The target is Immunity protein 10 from Spirosomataceae, or possibly one domain of it. The binding site is a face of beta strands bordered by loops, with hydrophobic and aromatic side chains lying among acidic ones.

Target sequence: MKFSASAVNISKDENDILMIGFLEDENYDNYVVIQFSNDFEEQDKSFNWSKYYLELSKLGGCYSCIDTIILTKKHFEISLNDYGKKVLNYDKISISYDISLEEFTKLQKYINIIFKDEEKIVLKSL

Starting nanobody (VHH): QVQLQESGGGLVQPGGSLRLSCAASGTSISKAGMGWYRQAPGKERELVASIFGSGSTDYAESVEGRFTISRDNVKNTLYLQMNSLKPEDTAMYYCRDFFYSSWGQGTQVTVSS

Modelled complex:
């Protein structure tokens, strides 16, 4: 999957649910969403491992299925791990975008929150 | 651009049910990532249910097992079936796609004995 994003969502709601989304256009044929919740309630402590959901438009989605992220000011690349490759029958997603420095800073911040304990994130020169 | 209209709210007793509707016009929502949000008095808006273009769904913990999000692609309409309603479900309910920032007027749900 490879596309240029015309719309971007880099947000957090009042429940600390993080959303990172890229949409090609209003047809919704190609989009990517990463959704993350860092819930520390008693019930969720038994699942206190980094749990994010990756959605690849009509291809489907999976939990905790990313191996590597390459992030630049203009490009976002996701490589799936062995689980994600099996579930989605797909390897790599490449997204181009034109976002502000403020949006890019927020994107970097949220990626670091979601993947903070993983050495799989590769931040390339801007 | 998509235009969204919420409806189906009302006054119900605890344990009751309501179905909210979100009629879309201007573009198809059949492939869109969509959500239902709510805003209780004195609180910020929260996402309560999501449906993705794949058909996968996700729910806030507080409503899981009680609420069901669905989509009718022929009618271009998003639904929220709310069962076993509680007083804490009292809020203004909104539908929105994940990428466009416009909020509609919403539909009021009030759960009171």
């Amino acid at each position: 999957m490879k596309f240029s994003a015309s719309a971007v969502n880099i947000s957090k709601d009042e429940n600390d649910i993080l959303m990172i989304g890229f949409l090609e256009d209003e047809n919704y044929d190609n989009y990517v969403v990463i959704q993350f919740s860092n819930d520390f309630e008693e019930q969720d402590k038994s699942f206190n491992w980094s749990k994010y959901y990756l959605e690849l438009s009509k291809l489907g989605g999976c939990y905790s299925c990313i191996d590597t992220i390459i992030l630049t000011k203009k490009h976002f690349e996701i490589s799936l791990n062995d689980y994600g490759k099996k579930v989605l029958n797909y390897d790599k997603i490449s997204i181009s975008y034109d976002i502000s420095l403020e949006e890019f800073t927020k994107l970097q911040k949220y990626i670091n929150i979601i993947f903070k304990d993983e050495e799989k994130i590769v931040l390339k020169s801007l | 651009q998509v235009q969204l209209q919420e409806s189906g709210g009302g006054l119900v007793q605890p344990g009751g049910s309501l179905r909210l509707s979100c009629a879309a016009s201007g573009t198809s929502i059949s492939k869109a990532g969509m959500g239902w949000y709510r805003q209780a008095p004195g609180k910020e808006r929260e996402l309560v249910a999501s449906i993705f273009g794949s058909g996968s769904t996700d729910y806030a913990e507080s409503v899981e097992g009680r609420f069901t999000i669905s989509r009718d692609n022929v009618k271009n309409t998003l639904y929220l079936q709310m069962n076993s309603l509680k007083p804490e479900d009292t809020a203004m309910y909104y539908c929105r796609d994940f990428f466009y920032s416009s909020w509609g007027q919403g539909t009021q749900v009030t759960v009171s004995s």

Numbering is sequential along each chain and follows no antibody scheme. All structures and binding outcomes here are computed, not measured. Each mutant is compared with the template, meaning the best design so far, and mutations are always in the binder.

Changing lysine 31 to arginine and alanine 32 to arginine in CDR1 is computed to be unfavorable. In the template both rest against target Tyr28, and the lysine forms a salt bridge with target Asp29. The mutant has no reliable pose to show what replaces those contacts.

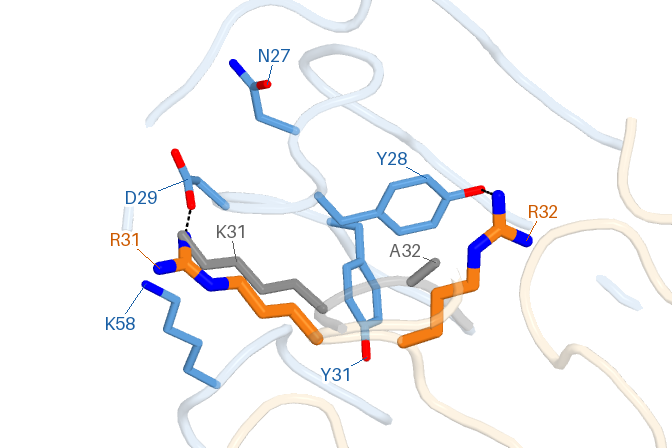
Arginines at binder 31 and 32 near target Tyr28 and Asp29, with old side chains gray, new ones orange and target residues blue. In every panel, a dashed line is a polar contact in that particular model; the discussion ignores those that don't recur across predictions.

The same pair plus serine 56 to phenylalanine in CDR2 is also predicted to bind worse. The ring cannot make the serine's hydrogen bond to target Tyr53, but the pose is too uncertain to blame any one mutation.

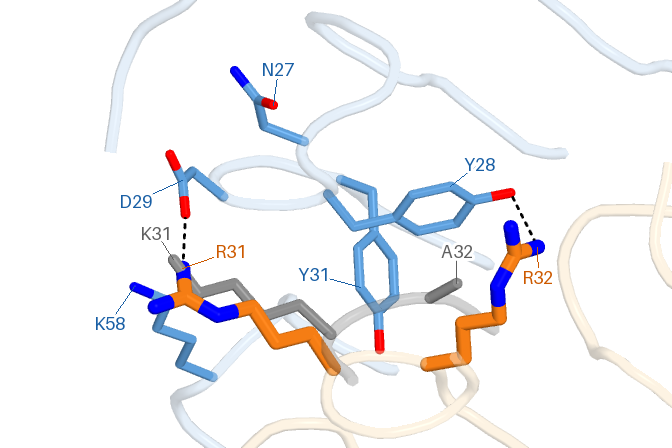
Lysine 31 and alanine 32 to arginine, beside target Tyr28, Asp29 and Tyr31.

Lysine 31 to arginine with glycine 33 to isoleucine is expected to enhance affinity. The arginine keeps the salt bridge to target Asp29. Where glycine only grazed the surface, isoleucine settles against target Tyr31 and Val33, plausibly filling a hydrophobic gap. This becomes the template.

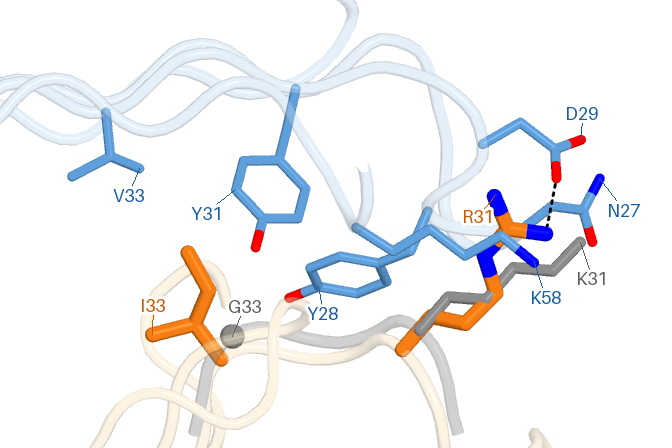
Lysine 31 to arginine and glycine 33 to isoleucine, with target Asp29, Tyr31 and Val33.

With glycine 53 to tryptophan in CDR2 and phenylalanine 98 to leucine in CDR3, the design is predicted to bind far worse. Binder Gly53 lies close enough to hydrogen-bond through its backbone to target Tyr31 and Glu55, so an indole may not fit. Leucine also removes a ring from target Asn9 and Met19. No dependable pose emerges.

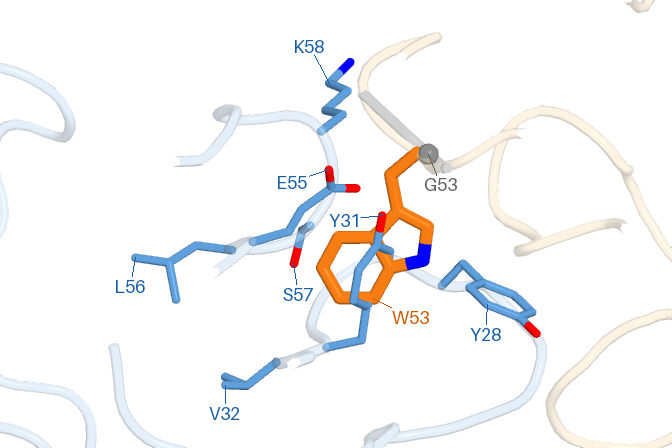
Glycine 53 to tryptophan, overlaid on the template's pose near target Tyr31 and Glu55.

Alanine 32 to threonine, serine 54 to glutamate and phenylalanine 98 to tryptophan together are expected to reduce affinity. Binder Ser54 hydrogen-bonds to target Glu55, so a glutamate there could be repelled. That is only an inference, since the mutant cannot be placed with confidence.

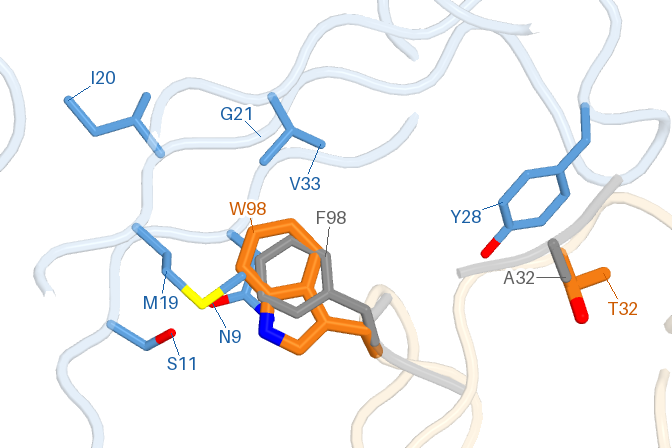
Phenylalanine 98 to tryptophan and alanine 32 to threonine, with target Asn9, Met19 and Tyr28.

Combining serine 56 to valine, phenylalanine 99 to leucine and tyrosine 100 to histidine is computed to be unfavorable. Binder Phe99 spreads across a patch that includes target Gly21, Phe22, Leu23 and Tyr28, while its neighbor Tyr100 leans on target Glu26. Smaller side chains may cover this area less well, though the pose is unresolved.

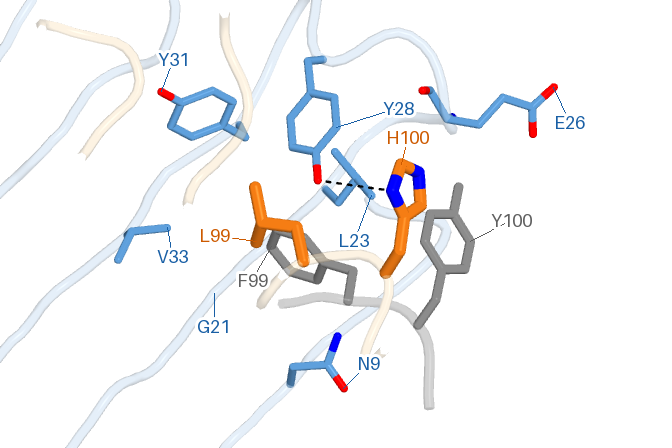
Phenylalanine 99 to leucine and tyrosine 100 to histidine, near target Leu23, Glu26 and Tyr28.

A mutant carrying alanine 32 to arginine, aspartate 58 to asparagine and phenylalanine 98 to tryptophan is predicted to bind better. The arginine stays against target Tyr28 and adds a hydrogen bond to the backbone of target Glu26. The asparagine keeps the bond to target Gln35 while shedding a negative charge, and the larger ring extends from target Asn9 and Met19 to Gly21. All three carry forward. The arginine and tryptophan both appeared in poorer mutants, so context evidently matters.

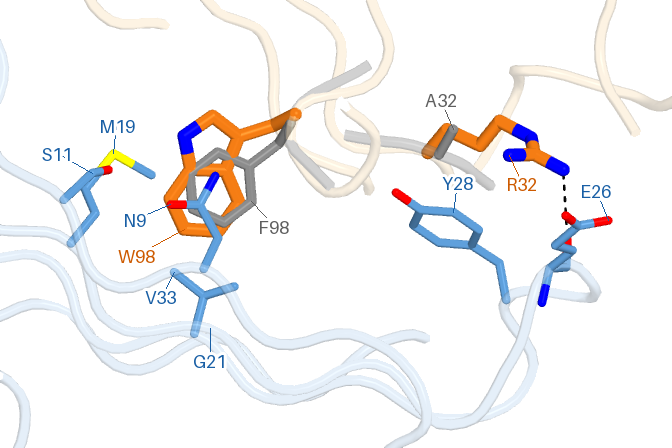
Phenylalanine 98 to tryptophan and alanine 32 to arginine, with target Met19, Gly21, Glu26 and Tyr28.

Glycine 53 to leucine with phenylalanine 99 to glycine is expected to reduce affinity sharply. The pair adds bulk where the binder's backbone meets target Tyr31 and strips the ring from the patch around target Leu23. Either could explain the lack of a credible pose.

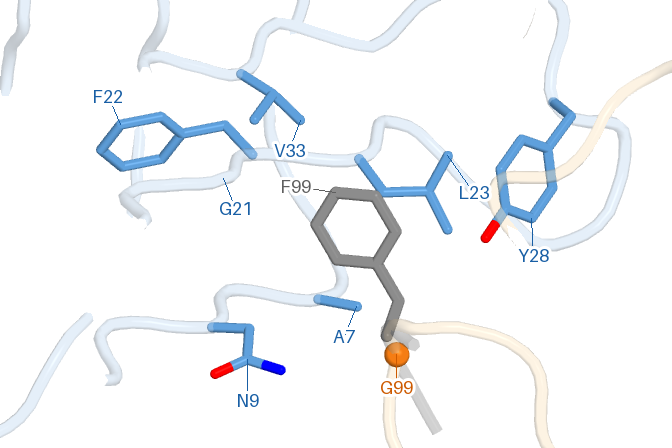
Phenylalanine 99 to glycine, overlaid on the template's pose near target Gly21, Phe22 and Leu23.

Swapping phenylalanine 52 to asparagine and serine 54 to aspartate in CDR2 is computed to be unfavorable. The ring had covered target Met19, Val33, Tyr53 and Glu55, whereas asparagine hydrogen-bonds to target Gln35 and Glu55. The aspartate bonds to target Tyr53 but brings a like charge close to Glu55. The new polar contacts apparently do not repay the lost burial and added repulsion.

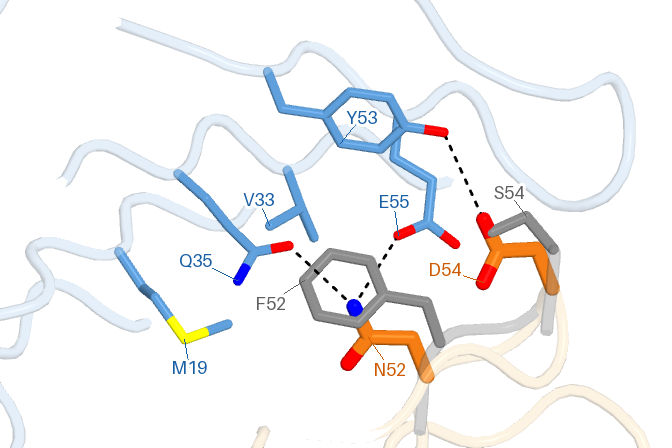
Phenylalanine 52 to asparagine and serine 54 to aspartate, with target Gln35, Tyr53 and Glu55.

Arginine 31 to proline with phenylalanine 52 to isoleucine is predicted to bind about equally well, so the template stays. Proline rests on target Tyr28, which the arginine only brushes in this template. Isoleucine retains contact with target Met19, Tyr53 and Glu55, suggesting that a nonaromatic hydrophobe can serve here.

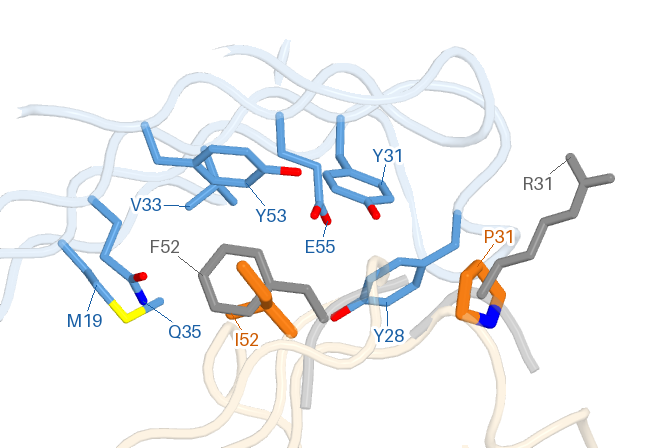
Phenylalanine 52 to isoleucine and arginine 31 to proline, with target Met19, Tyr28 and Tyr53.

For arginine 31 to lysine with arginine 32 to valine, the design is predicted to bind worse. Lysine restores the salt bridge to target Asp29. Valine still touches target Tyr28 but cannot hydrogen-bond to the backbone of target Glu26, and that loss may outweigh the bridge.

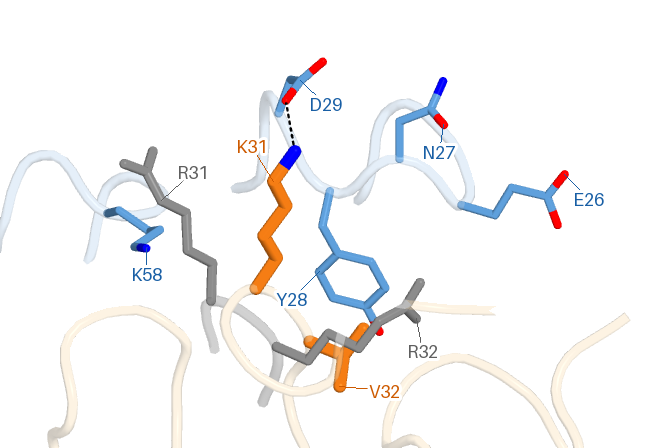
Arginine 31 to lysine and arginine 32 to valine, near target Glu26, Tyr28 and Asp29.

Glycine 53 to arginine plus aspartate 97 to arginine in CDR3 is computed to be strongly unfavorable, with no trustworthy pose. Binder Asp97 had hydrogen-bonded to target Tyr28, and position 53 again receives a large side chain. Crowding could easily override any attraction to the acidic surface.

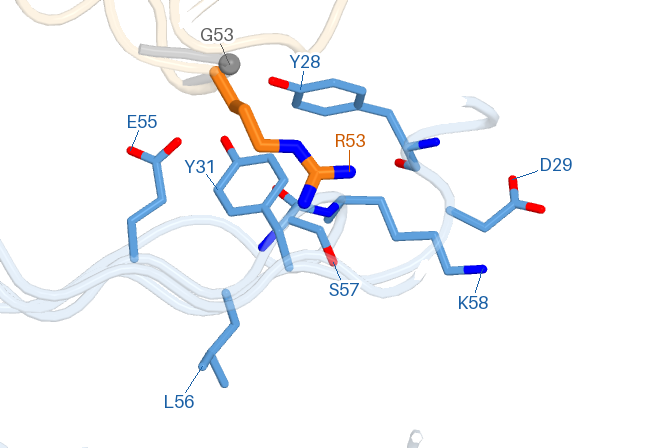
Glycine 53 to arginine, overlaid on the template's pose near target Tyr31 and Glu55.

On its own, phenylalanine 52 to lysine is expected to reduce affinity. Lysine hydrogen-bonds to target Gln35 and lies along Glu55, but gives up target Met19, Val33 and Tyr53. Binder Ser54 also loses its backbone bond to that glutamate. Hydrophobic coverage seems to matter more here than complementary charge.

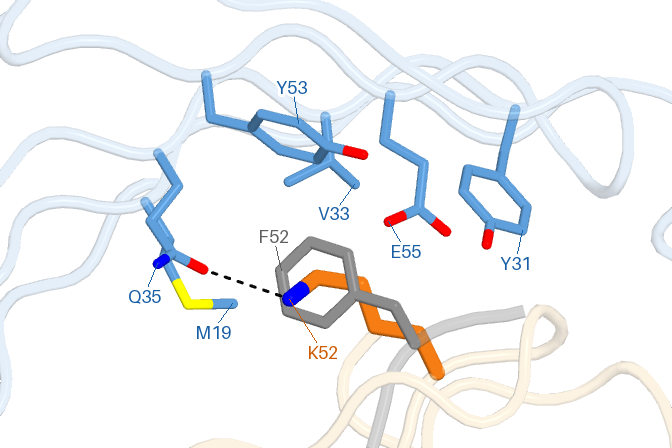
Phenylalanine 52 to lysine, among target Met19, Val33, Gln35, Tyr53 and Glu55.

The combination of arginine 31 to phenylalanine, phenylalanine 52 to proline and serine 56 to asparagine is predicted to bind much worse. Binder positions 31 and 56 had little contact to lose. Proline removes the ring from target Met19 and Val33 and might distort CDR2, but the uncertain pose leaves this open.

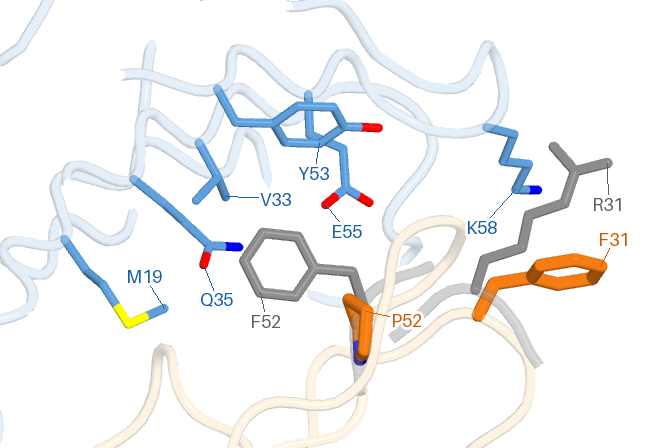
Phenylalanine 52 to proline and arginine 31 to phenylalanine, with target Met19, Val33 and Lys58.

Asparagine 58 to leucine with tyrosine 100 to arginine is computed to be roughly neutral, and the template is kept. Leucine trades the hydrogen bond to target Gln35 for packing against it and Ile17. Arginine forms a salt bridge with target Glu26 but loses the tyrosine's contact with target Ala7 and Leu23. The gains and losses appear to cancel.

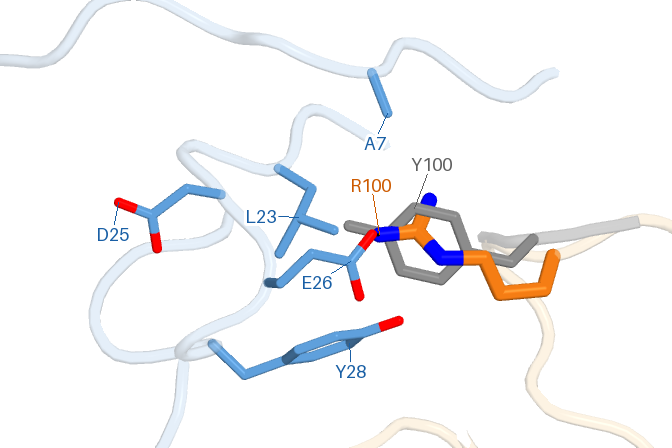
Tyrosine 100 to arginine, near target Ala7, Leu23 and Glu26.

Serine 56 to phenylalanine, now alone, is expected to enhance affinity. The serine hardly reaches target Tyr53 in this template, whereas the ring lies against it, probably burying more of the aromatic surface. The earlier mutant with this substitution also had two CDR1 mutations and a different background. The phenylalanine joins the template.

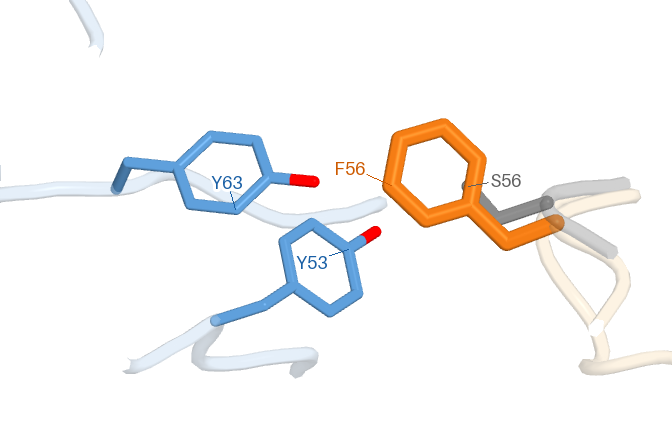
Serine 56 to phenylalanine, beside target Tyr53 and Tyr63.

Together, arginine 31 to glutamine, isoleucine 33 to serine and aspartate 97 to valine are computed to be highly unfavorable. In the current template, binder Arg31 bonds to target Asp29 and the backbone of Asn27, Ile33 covers target Tyr31 and Val33, and Asp97 bonds to target Tyr28. All these contacts are at risk, and without a convincing pose their contributions cannot be separated.

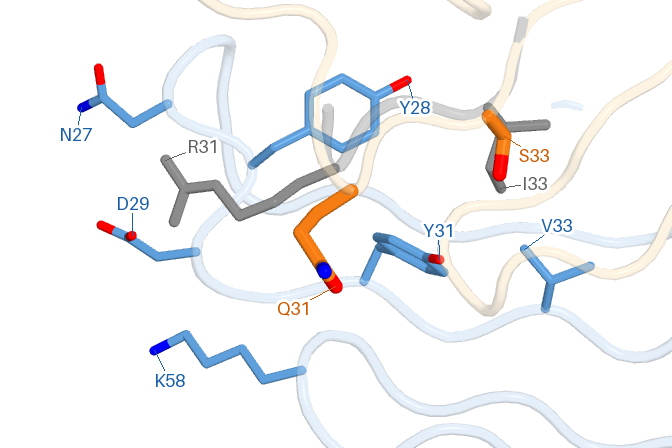
Arginine 31 to glutamine and isoleucine 33 to serine, overlaid on the template's pose near target Asp29, Tyr31 and Val33.

Arginine 31 to leucine with serine 54 to phenylalanine is expected to reduce affinity greatly. Leucine drops the arginine's polar contacts and only skims the target. The phenylalanine touches target Glu55 and Ser57 through Gly60, but the serine's hydrogen bonds to Glu55 are gone. Covering a carboxylate without giving it a partner may be costly.

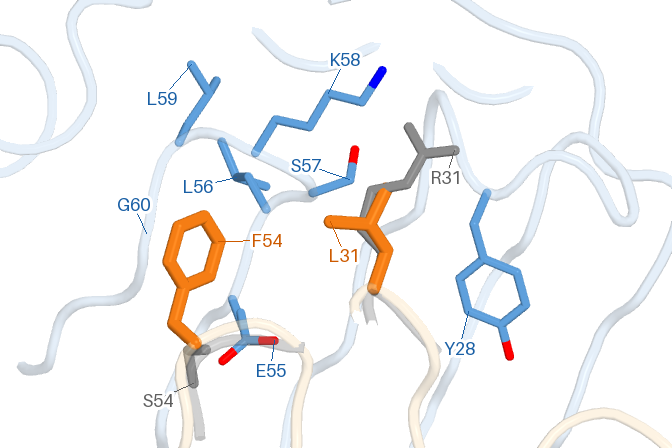
Serine 54 to phenylalanine and arginine 31 to leucine, with target Tyr28, Glu55 and Gly60.

With arginine 31 to glycine and serine 101 to aspartate in CDR3, the mutant is predicted to bind better and becomes the template. Glycine gives up the bonds to target Asn27 and Asp29, and binder position 101 has no steady contact before or after. Elsewhere, binder Ser54 gains packing against target Glu55 and Gly60, while some other contacts fade. The contacts do not really explain the gain. Still, the arginine looks dispensable, which points to position 54 as the likelier problem in the previous mutant.

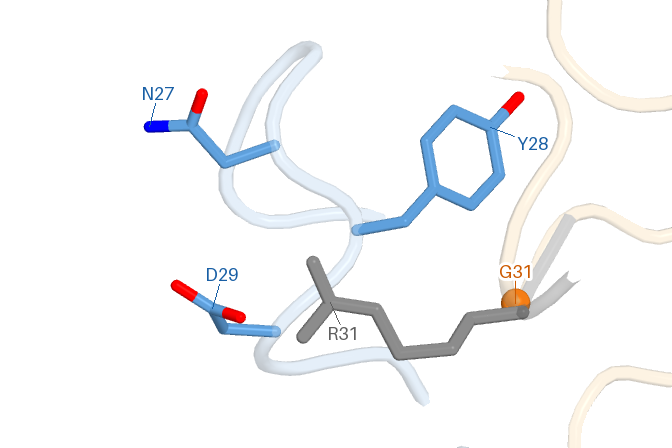
Arginine 31 to glycine, near target Asn27, Tyr28 and Asp29.

That mutant is the best overall, with a confidently modelled interface, and is predicted to bind far better than the starting nanobody. Its new residues are Gly31, Arg32, Ile33, Phe56, Asn58, Trp98 and Asp101.

Final sequence: QVQLQESGGGLVQPGGSLRLSCAASGTSISGRIMGWYRQAPGKERELVASIFGSGFTNYAESVEGRFTISRDNVKNTLYLQMNSLKPEDTAMYYCRDWFYDSWGQGTQVTVSS

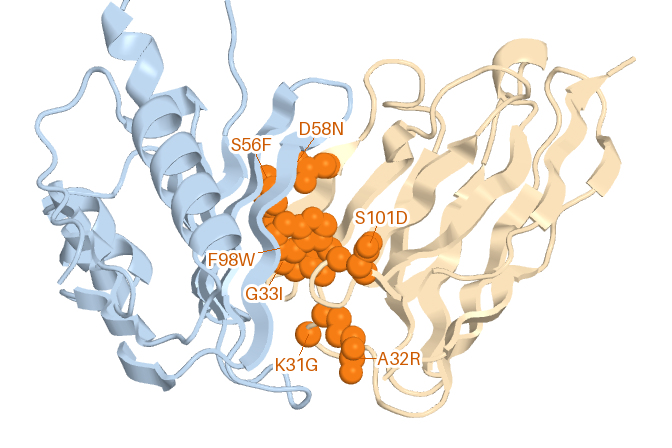
The final complex, with the target pale blue, the binder pale orange and side chains that differ from the start as orange spheres.

For this target, the predictions favor hydrophobic coverage of the strands. Binder Trp98 and Phe99 span the surface from target Asn9 and Met19 to Leu23 and Tyr28, and binder Ile33 covers target Tyr31 and Val33. Binder position 52 suits phenylalanine or perhaps isoleucine, and position 56 a ring against target Tyr53. The best-supported choices are at 52 and 56, since only those were mutated singly.

Around this core, the favored binder keeps Gly53 and Ser54 hydrogen-bonded to target Glu55, and Arg32 and Asp97 against target Tyr28. Binder positions 58 and 100 appear more tolerant, and position 31 needs no salt bridge. The predictions argue against polar residues at 52, bulk at 53, acidic or bulky residues at 54, and shrinking the side chain at 99.